# Mutating a minibinder against a Pseudomonas DUF2384 protein

The target was a DUF2384 domain-containing protein from Pseudomonas.

Target sequence: MLIPQKPVRPSLLREAKMLAMGKTRILNSGDWLTAQEVAELAQLKTTNARSQPNKWKRAGRIFALRHEGVDYFPAYGLDPLTGYRPLADLAEVVAILESKKDGWGMAFWFGSSNSMLAGKPPKEVLKDFPESVVDAAKDEVCRIFHG

Starting binder sequence: MSLAERLDRVYEEFKRKPPKSDEEFRRFARKLRELAKEAREAGDQELLKRIMEIYSEVLDESPFRQ

All structures and outcomes described here were computed by a structure prediction model, not measured, and real binding may differ.

## 1. Arg33 to Tyr

The first mutant changed Arg33, on the binder's second helix, to Tyr. The arginine lay against the target's Phe129 and Pro130 and formed a salt bridge with Glu131.

The predicted effect was positive, and this mutant became the current lead. Tyr33 rested against Phe129 and Glu131 and hydrogen-bonded to the glutamate. Elsewhere, binder Met52 reached target Val125, and binder Tyr55 gained packing and a hydrogen bond with target Asp128, which lost its contacts with binder Phe25 and Arg65. Tyrosine probably suited this spot by offering a ring to the phenylalanine while still supplying a polar partner for the acid.

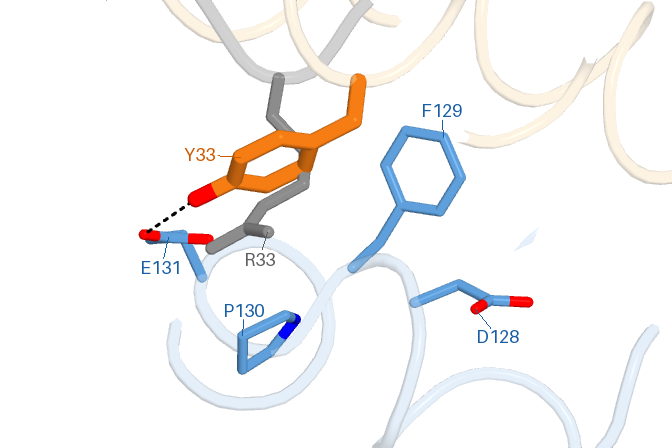
Arg33 to Tyr, with the old side chain in gray, the new one in orange, and target Asp128, Phe129, Pro130 and Glu131 in blue. Only one of the repeated predictions is pictured each time, with dashes for its possible hydrogen bonds; the discussion ignores those that don't recur across predictions.

## 2. Tyr55 to Leu

Tyr55, on the binder's third helix, was mutated to Leu. It had covered target Val125, Asp128 and Phe129 and hydrogen-bonded to Asp128.

This had a strongly negative predicted effect. The binder shifted, leaving Leu55 against target Ala118, while binder Tyr33 left Glu131 for Leu117 on the target. A shorter side chain with no ring or hydroxyl apparently could not hold the original register.

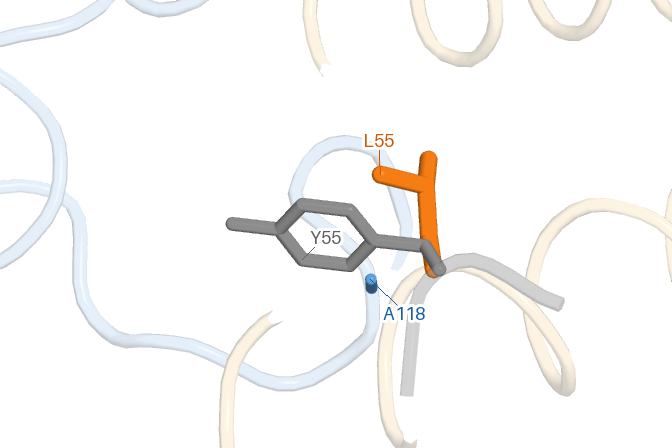
Tyr55 to Leu beside target Ala118, with the old binder superposed on the new pose.

## 3. Arg26 to Tyr

The next mutation was Arg26 to Tyr, on the binder's second helix. The arginine had no consistent contact with the target.

The predicted effect was large and negative. Tyr26 found no lasting partner either, so the contacts did not explain the result.

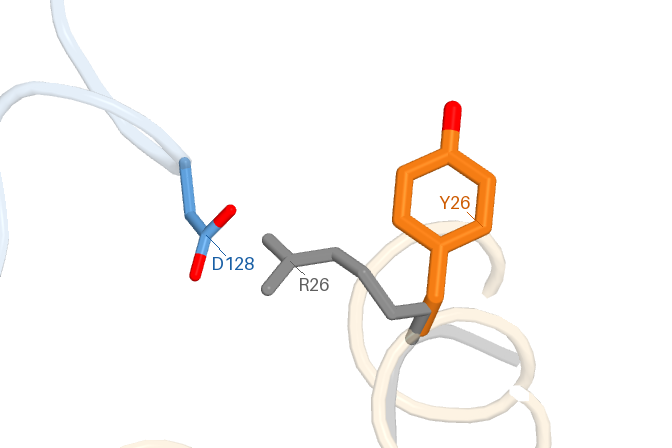
Arg26 to Tyr, shown with target Asp128.

## 4. Leu32 to Phe

Binder Leu32, a second-helix residue that only grazed target Phe129, was replaced with Phe.

In the prediction, the effect was sharply negative, and the binder could no longer be placed reliably. The larger, stiffer ring may have crowded the interface or disturbed the packing of the binder's own helices.

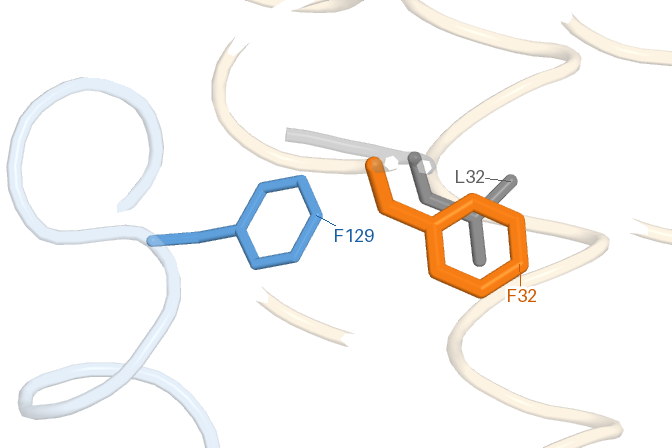
Leu32 to Phe, shown with target Phe129.

## 5. Arg40 to Trp

Arg40 reached from the binder's second helix to form a salt bridge with target Asp135. This mutant changed it to Trp.

A strongly negative predicted effect followed, with no convincing arrangement of the complex. Tryptophan is bulky and uncharged, so the likely cost was the loss of a flexible, positive partner for the aspartate.

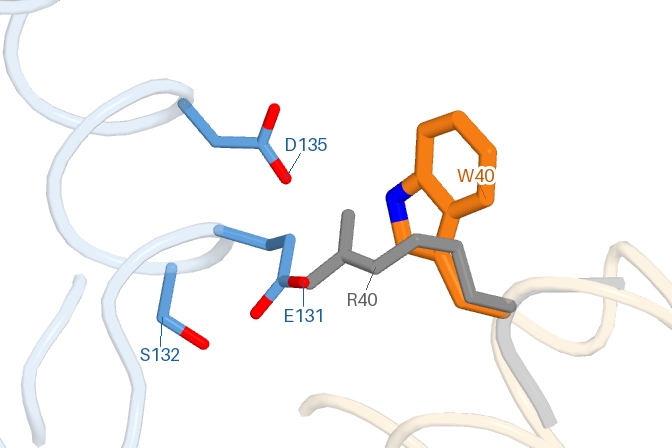
Arg40 to Trp, with the mutant superposed on the earlier pose beside target Glu131, Ser132 and Asp135.

## 6. Leu59 to Glu

On the binder's third helix, Leu59 leaned against target Lys120. It was mutated to Glu.

The predicted effect was heavily negative, and the binder's position became uncertain. An acid beside a lysine can look attractive, but much of a lysine side chain is hydrocarbon. Leucine may have been covering that nonpolar stretch, a job glutamate would do poorly.

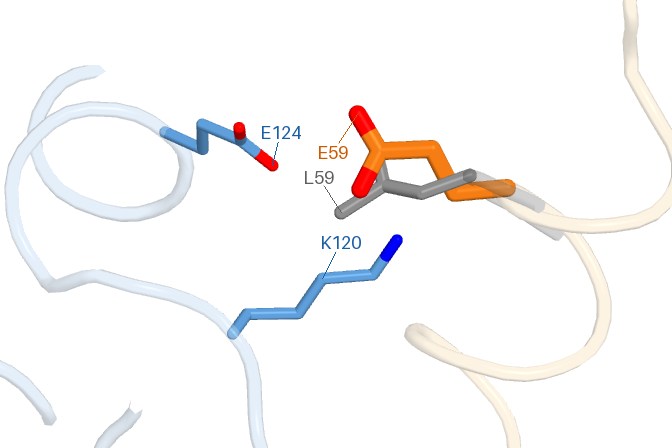
Leu59 to Glu, shown with target Lys120 and Glu124.

## 7. Ser56 to Asp

This mutant carried Ser56 to Asp on the binder's third helix. The serine hydrogen-bonded to the backbone of target Ala118 and touched Lys120, both in a loop.

The mutation had a large negative predicted effect and left no trustworthy model of the complex. Serine's hydroxyl can donate a hydrogen bond, which a charged aspartate cannot. A larger, charged group so near the target backbone probably outweighed any attraction to the lysine.

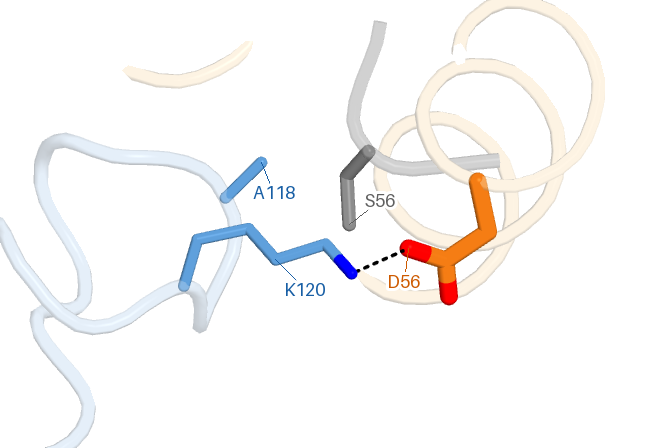
Ser56 to Asp, shown with target Ala118 and Lys120.

## 8. Tyr33 to Phe

Mutating binder Tyr33 to Phe removed only the hydroxyl. The tyrosine had contacted target Phe129 and Glu131, with a hydrogen bond to the latter.

The predicted effect was strongly negative. Phe33 lay against Phe129 and Pro130 but no longer engaged Glu131, and binder Met52 lost target Val125. Binder Arg40 gained a salt bridge to target Glu131 and a hydrogen bond to Ser132, and binder Arg65 paired with target Asp128. These gains evidently did not compensate, suggesting that the hydroxyl was central to tyrosine's advantage.

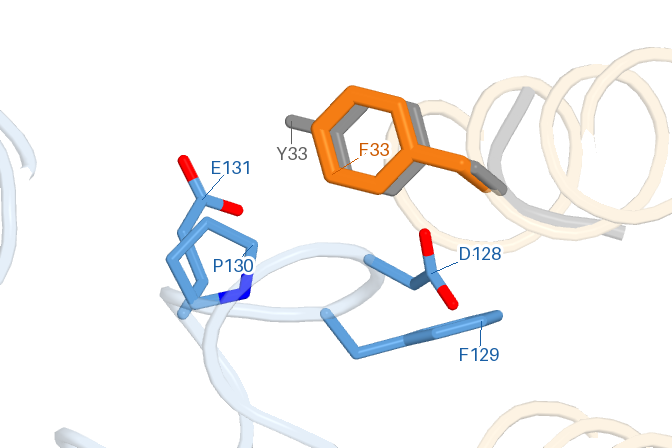
Tyr33 to Phe, shown with target Asp128, Phe129, Pro130 and Glu131.

## 9. Leu59 to Ala

Binder Leu59, still resting on target Lys120 in the current lead, was changed to Ala.

The effect was predicted to be very negative. Ala59 scarcely reached the lysine, and binder Met52 lost its contact with target Val125. Arg65, in the binder's tail, formed a salt bridge with target Glu124 but also came near the like charge of Lys120. Together with the glutamate mutant, this suggested that position 59 needed a nonpolar side chain with some reach.

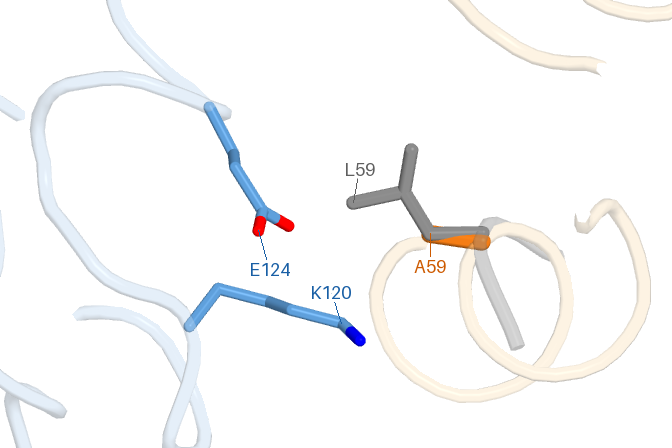
Leu59 to Ala, shown with target Lys120 and Glu124.

## 10. Met52 to Leu

Met52, on the binder's third helix, was mutated to Leu. It had touched a hydrophobic group of target residues: Leu117, Val125 and Phe129.

With a positive predicted effect, this mutant became the current lead, carrying Leu52 alongside Tyr33. The leucine kept Phe129, gave up Leu117 and Val125, and met target Ser132, which also gained a hydrogen bond from binder Arg40. Leucine is branched and less flexible than methionine, and it may have fitted beside Phe129 more snugly while retaining similar hydrophobic bulk.

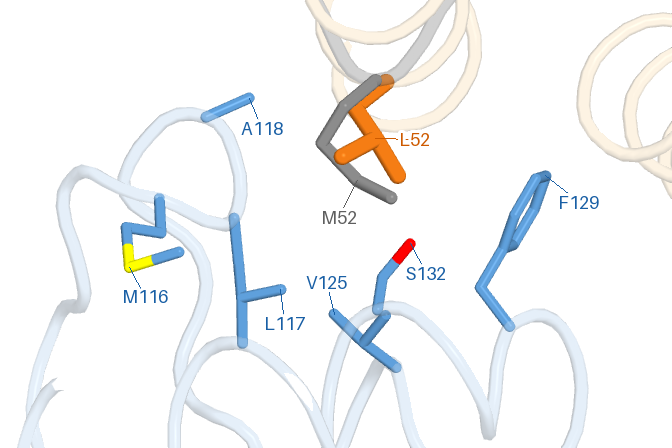
Met52 to Leu, shown with target Met116, Leu117, Ala118, Val125, Phe129 and Ser132.

## 11. Tyr55 to Phe

Binder Tyr55 was changed to Phe. In the current lead, the tyrosine lay across target Val125, Asp128 and Phe129 and hydrogen-bonded to both Asp128 and the backbone of Glu124.

The predicted effect was severely negative, and no dependable binding mode emerged. Because the ring was retained, the likeliest cause was the missing hydroxyl, which can both donate and accept hydrogen bonds and seemed to fasten the ring to the target helix.

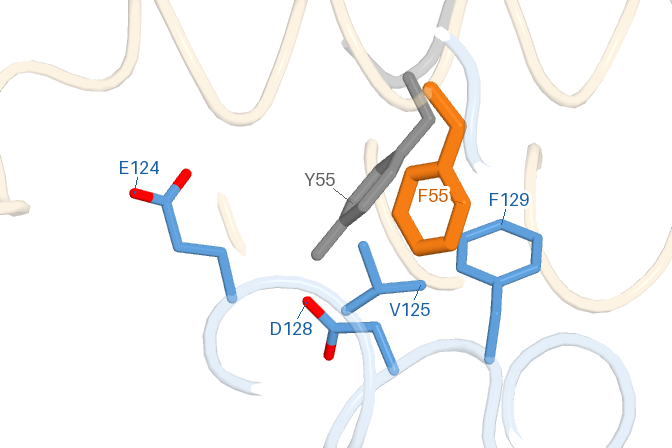
Tyr55 to Phe, with the mutant superposed on the earlier pose beside target Glu124, Val125, Asp128 and Phe129.

## 12. Arg9 to Ala

Arg9, on the binder's first helix, made no persistent contact with the target. It was mutated to Ala.

The predicted effect was essentially neutral, and the mutation was not kept. Ala9 likewise stayed clear of the target, consistent with a position outside the interface.

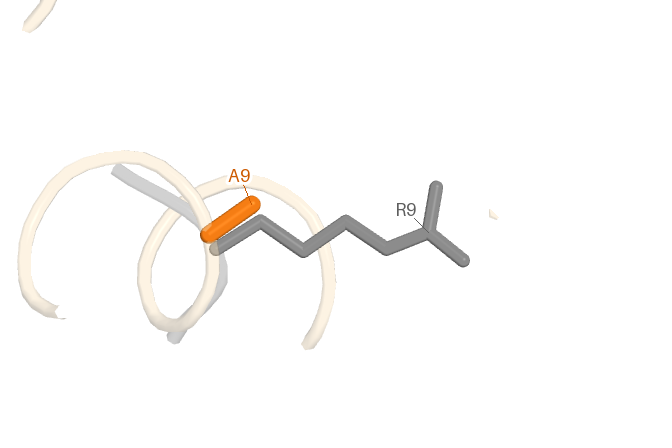
Arg9 to Ala, with no target residue near enough to be drawn.

## 13. Leu52 to Ala

This mutant changed binder Leu52, which sat against target Phe129 and Ser132, to Ala.

The result was a large negative predicted effect. The binder adopted a different pose, with Ala52 against target Ala118. A methyl group was probably too small to fill the space beside Phe129 that methionine and leucine had both occupied.

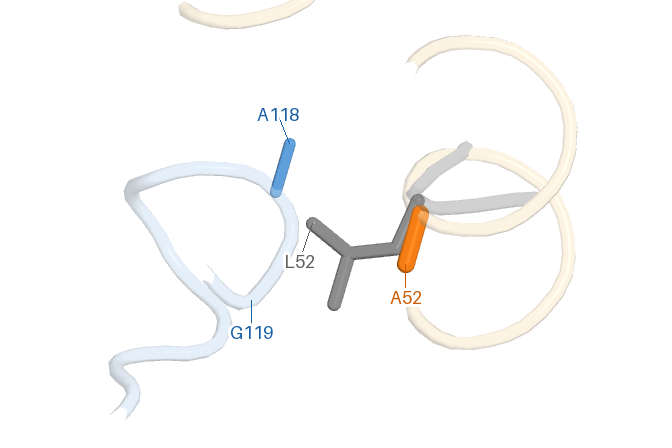
Leu52 to Ala beside target Ala118 and Gly119, with the old binder superposed on the new pose.

## 14. Ala36 to Ser

Ala36 sat between Tyr33 and Arg40 on one face of the binder's second helix, touching target Phe129. It was replaced with Ser.

The predicted effect was positive, so Ser36 joined Tyr33 and Leu52 in the current lead. The serine kept the Phe129 contact without adding a hydrogen bond to the target, and binder Arg40 lost its hydrogen bond to target Ser132. Serine was presumably small enough to preserve the fit, but the contacts did not account for the gain.

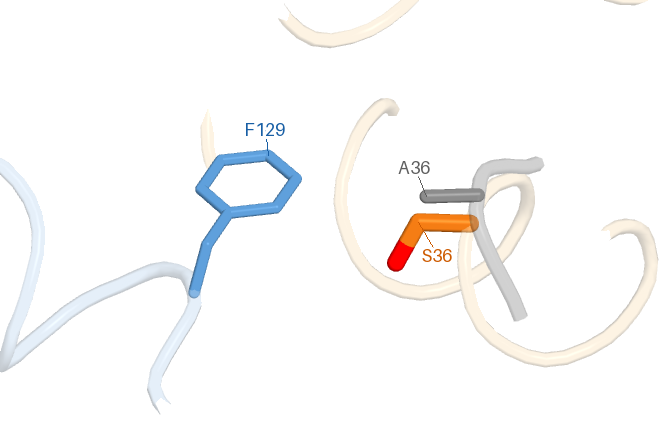
Ala36 to Ser, shown with target Phe129.

## 15. Ser36 to Tyr

Binder Ser36, lying against target Phe129, was next mutated to Tyr.

Here the predicted effect was strongly negative. Tyr36 touched both Phe129 and Ser132 on the target, while binder Leu32 gained packing with target Phe129 and binder Tyr33 with target Pro130. The added contacts did not make a better design. Since alanine and serine were both accommodated, the large ring may have strained the close approach of the helix.

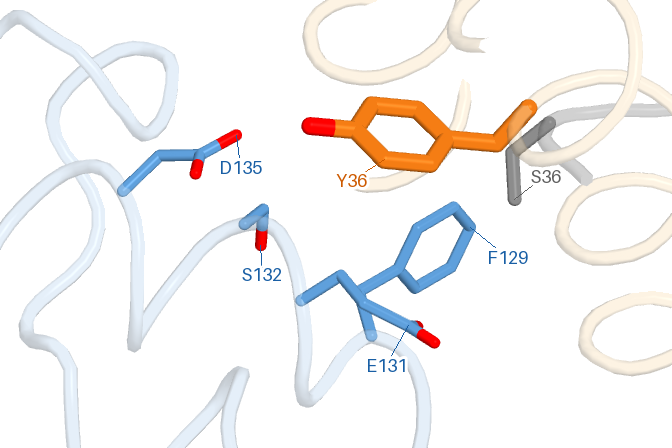
Ser36 to Tyr, shown with target Phe129, Glu131, Ser132 and Asp135.

## 16. Tyr33 to Arg

Tyr33 to Arg restored the binder's starting residue, now in the company of Ser36 and Leu52. The tyrosine had rested on target Phe129 and Glu131 and hydrogen-bonded to the glutamate.

The reversal had a sharply negative predicted effect. Arg33 recovered its packing against Phe129 and Pro130 and its salt bridge with Glu131. Binder Leu32 also met target Phe129, while binder Arg26 came close to the similarly charged target Lys127. That repulsion may have contributed, but the arginine and phenylalanine results together suggested that position 33 needed both a ring and a hydrogen-bond donor.

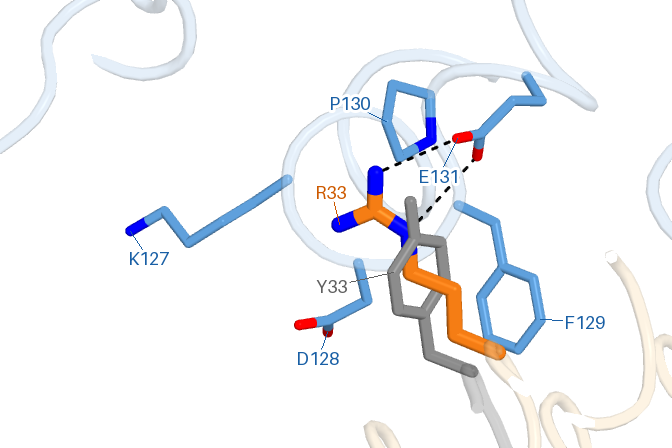
Tyr33 to Arg, shown with target Lys127, Asp128, Phe129, Pro130 and Glu131.

## 17. Arg40 to Glu

Binder Arg40 was mutated to Glu. In the current lead, the arginine ran alongside target Glu131 and formed a salt bridge with Asp135.

The predicted effect was negative by a wide margin, and the model could not settle on a placement for the binder. Reversing the charge probably turned attraction into repulsion at this acidic patch. Like the tryptophan mutant, it pointed to a need for positive charge here.

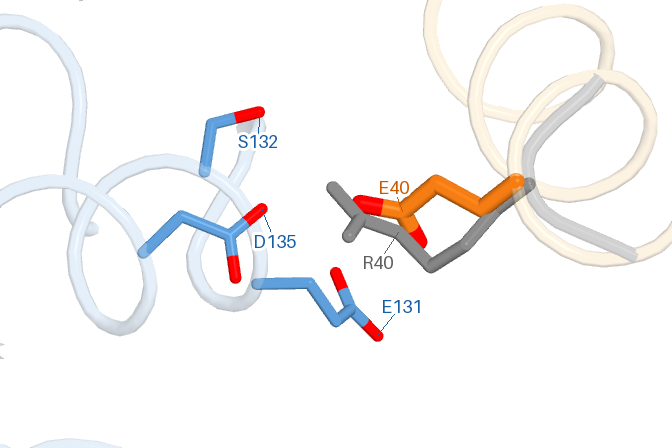
Arg40 to Glu, with the mutant superposed on the earlier pose beside target Glu131, Ser132 and Asp135.

## 18. Tyr55 to Arg

This mutant changed binder Tyr55 to Arg. The tyrosine had covered target Val125, Asp128 and Phe129, with hydrogen bonds to Asp128 and the Glu124 backbone.

Its predicted effect was strongly negative, and no reliable pose was found. Arginine could in principle pair with Asp128, but its flexible, charged side chain probably could not reproduce tyrosine's combination of aromatic packing and a precisely placed hydroxyl.

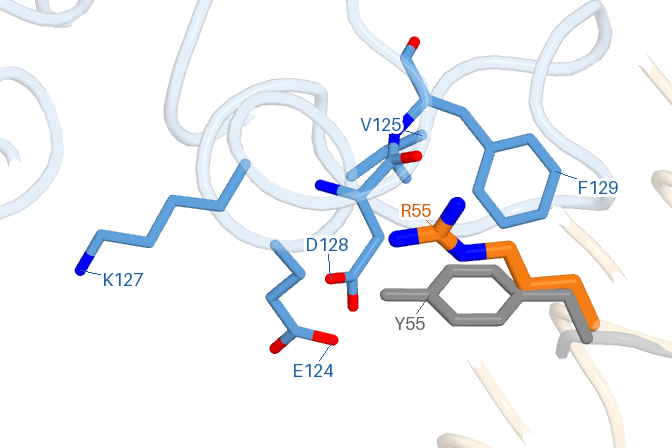
Tyr55 to Arg, with the mutant superposed on the earlier pose beside target Glu124, Val125, Lys127, Asp128 and Phe129.

## The final design

The best design overall was mutant 14, which combined Arg33 to Tyr, Met52 to Leu and Ala36 to Ser. Relative to the starting binder, their joint predicted effect was strongly positive, and the interface was modelled with confidence.

Final binder sequence: MSLAERLDRVYEEFKRKPPKSDEEFRRFARKLYELSKEAREAGDQELLKRILEIYSEVLDESPFRQ

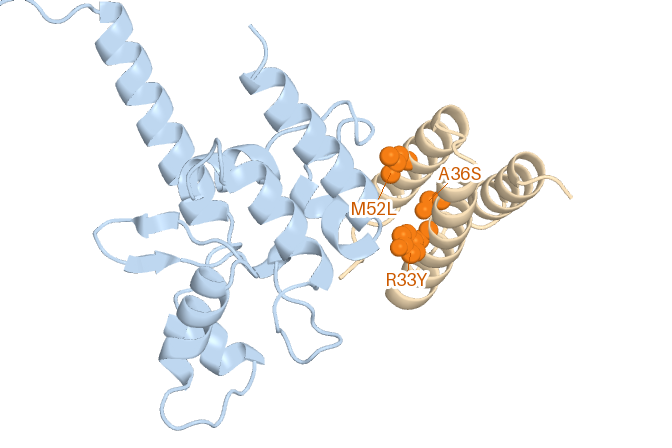
The whole final complex, with the target in pale blue, the binder in pale orange, and side chains that differ from the start as orange spheres.

## What this target wants from a binder

The predictions favored a binder whose second and third helices surrounded target Phe129, using Tyr33, Ser36, Ile51, Leu52 and Tyr55. At binder positions 33 and 55 they preferred tyrosine over every alternative tried, apparently because it joined ring packing to hydrogen bonding. Tyr33 bonded to target Glu131, and Tyr55 to target Asp128 and the Glu124 backbone. Binder position 52 did best with hydrophobic bulk, leucine ahead of methionine, and position 36 with a small side chain, serine ahead of alanine.

Around that center, the predictions favored a positive charge at binder position 40, facing target Asp135. Against the target loop, they favored a small hydroxyl side chain at binder position 56 for the Ala118 backbone, and a sizeable nonpolar one at 59 for Lys120. Binder Asp60 and Arg65 added salt bridges to target Lys120 and Glu124 respectively, although they, like Ile51, were never tested by mutation.

The changes to avoid, by these predictions, were removing either tyrosine's hydroxyl, shrinking binder positions 52 or 59, putting large rings at 32, 36 or 40, and placing acids at 40, 56 or 59. Tyrosine at binder position 26 was also strongly disfavored, so a residue without steady target contacts was not necessarily free to change.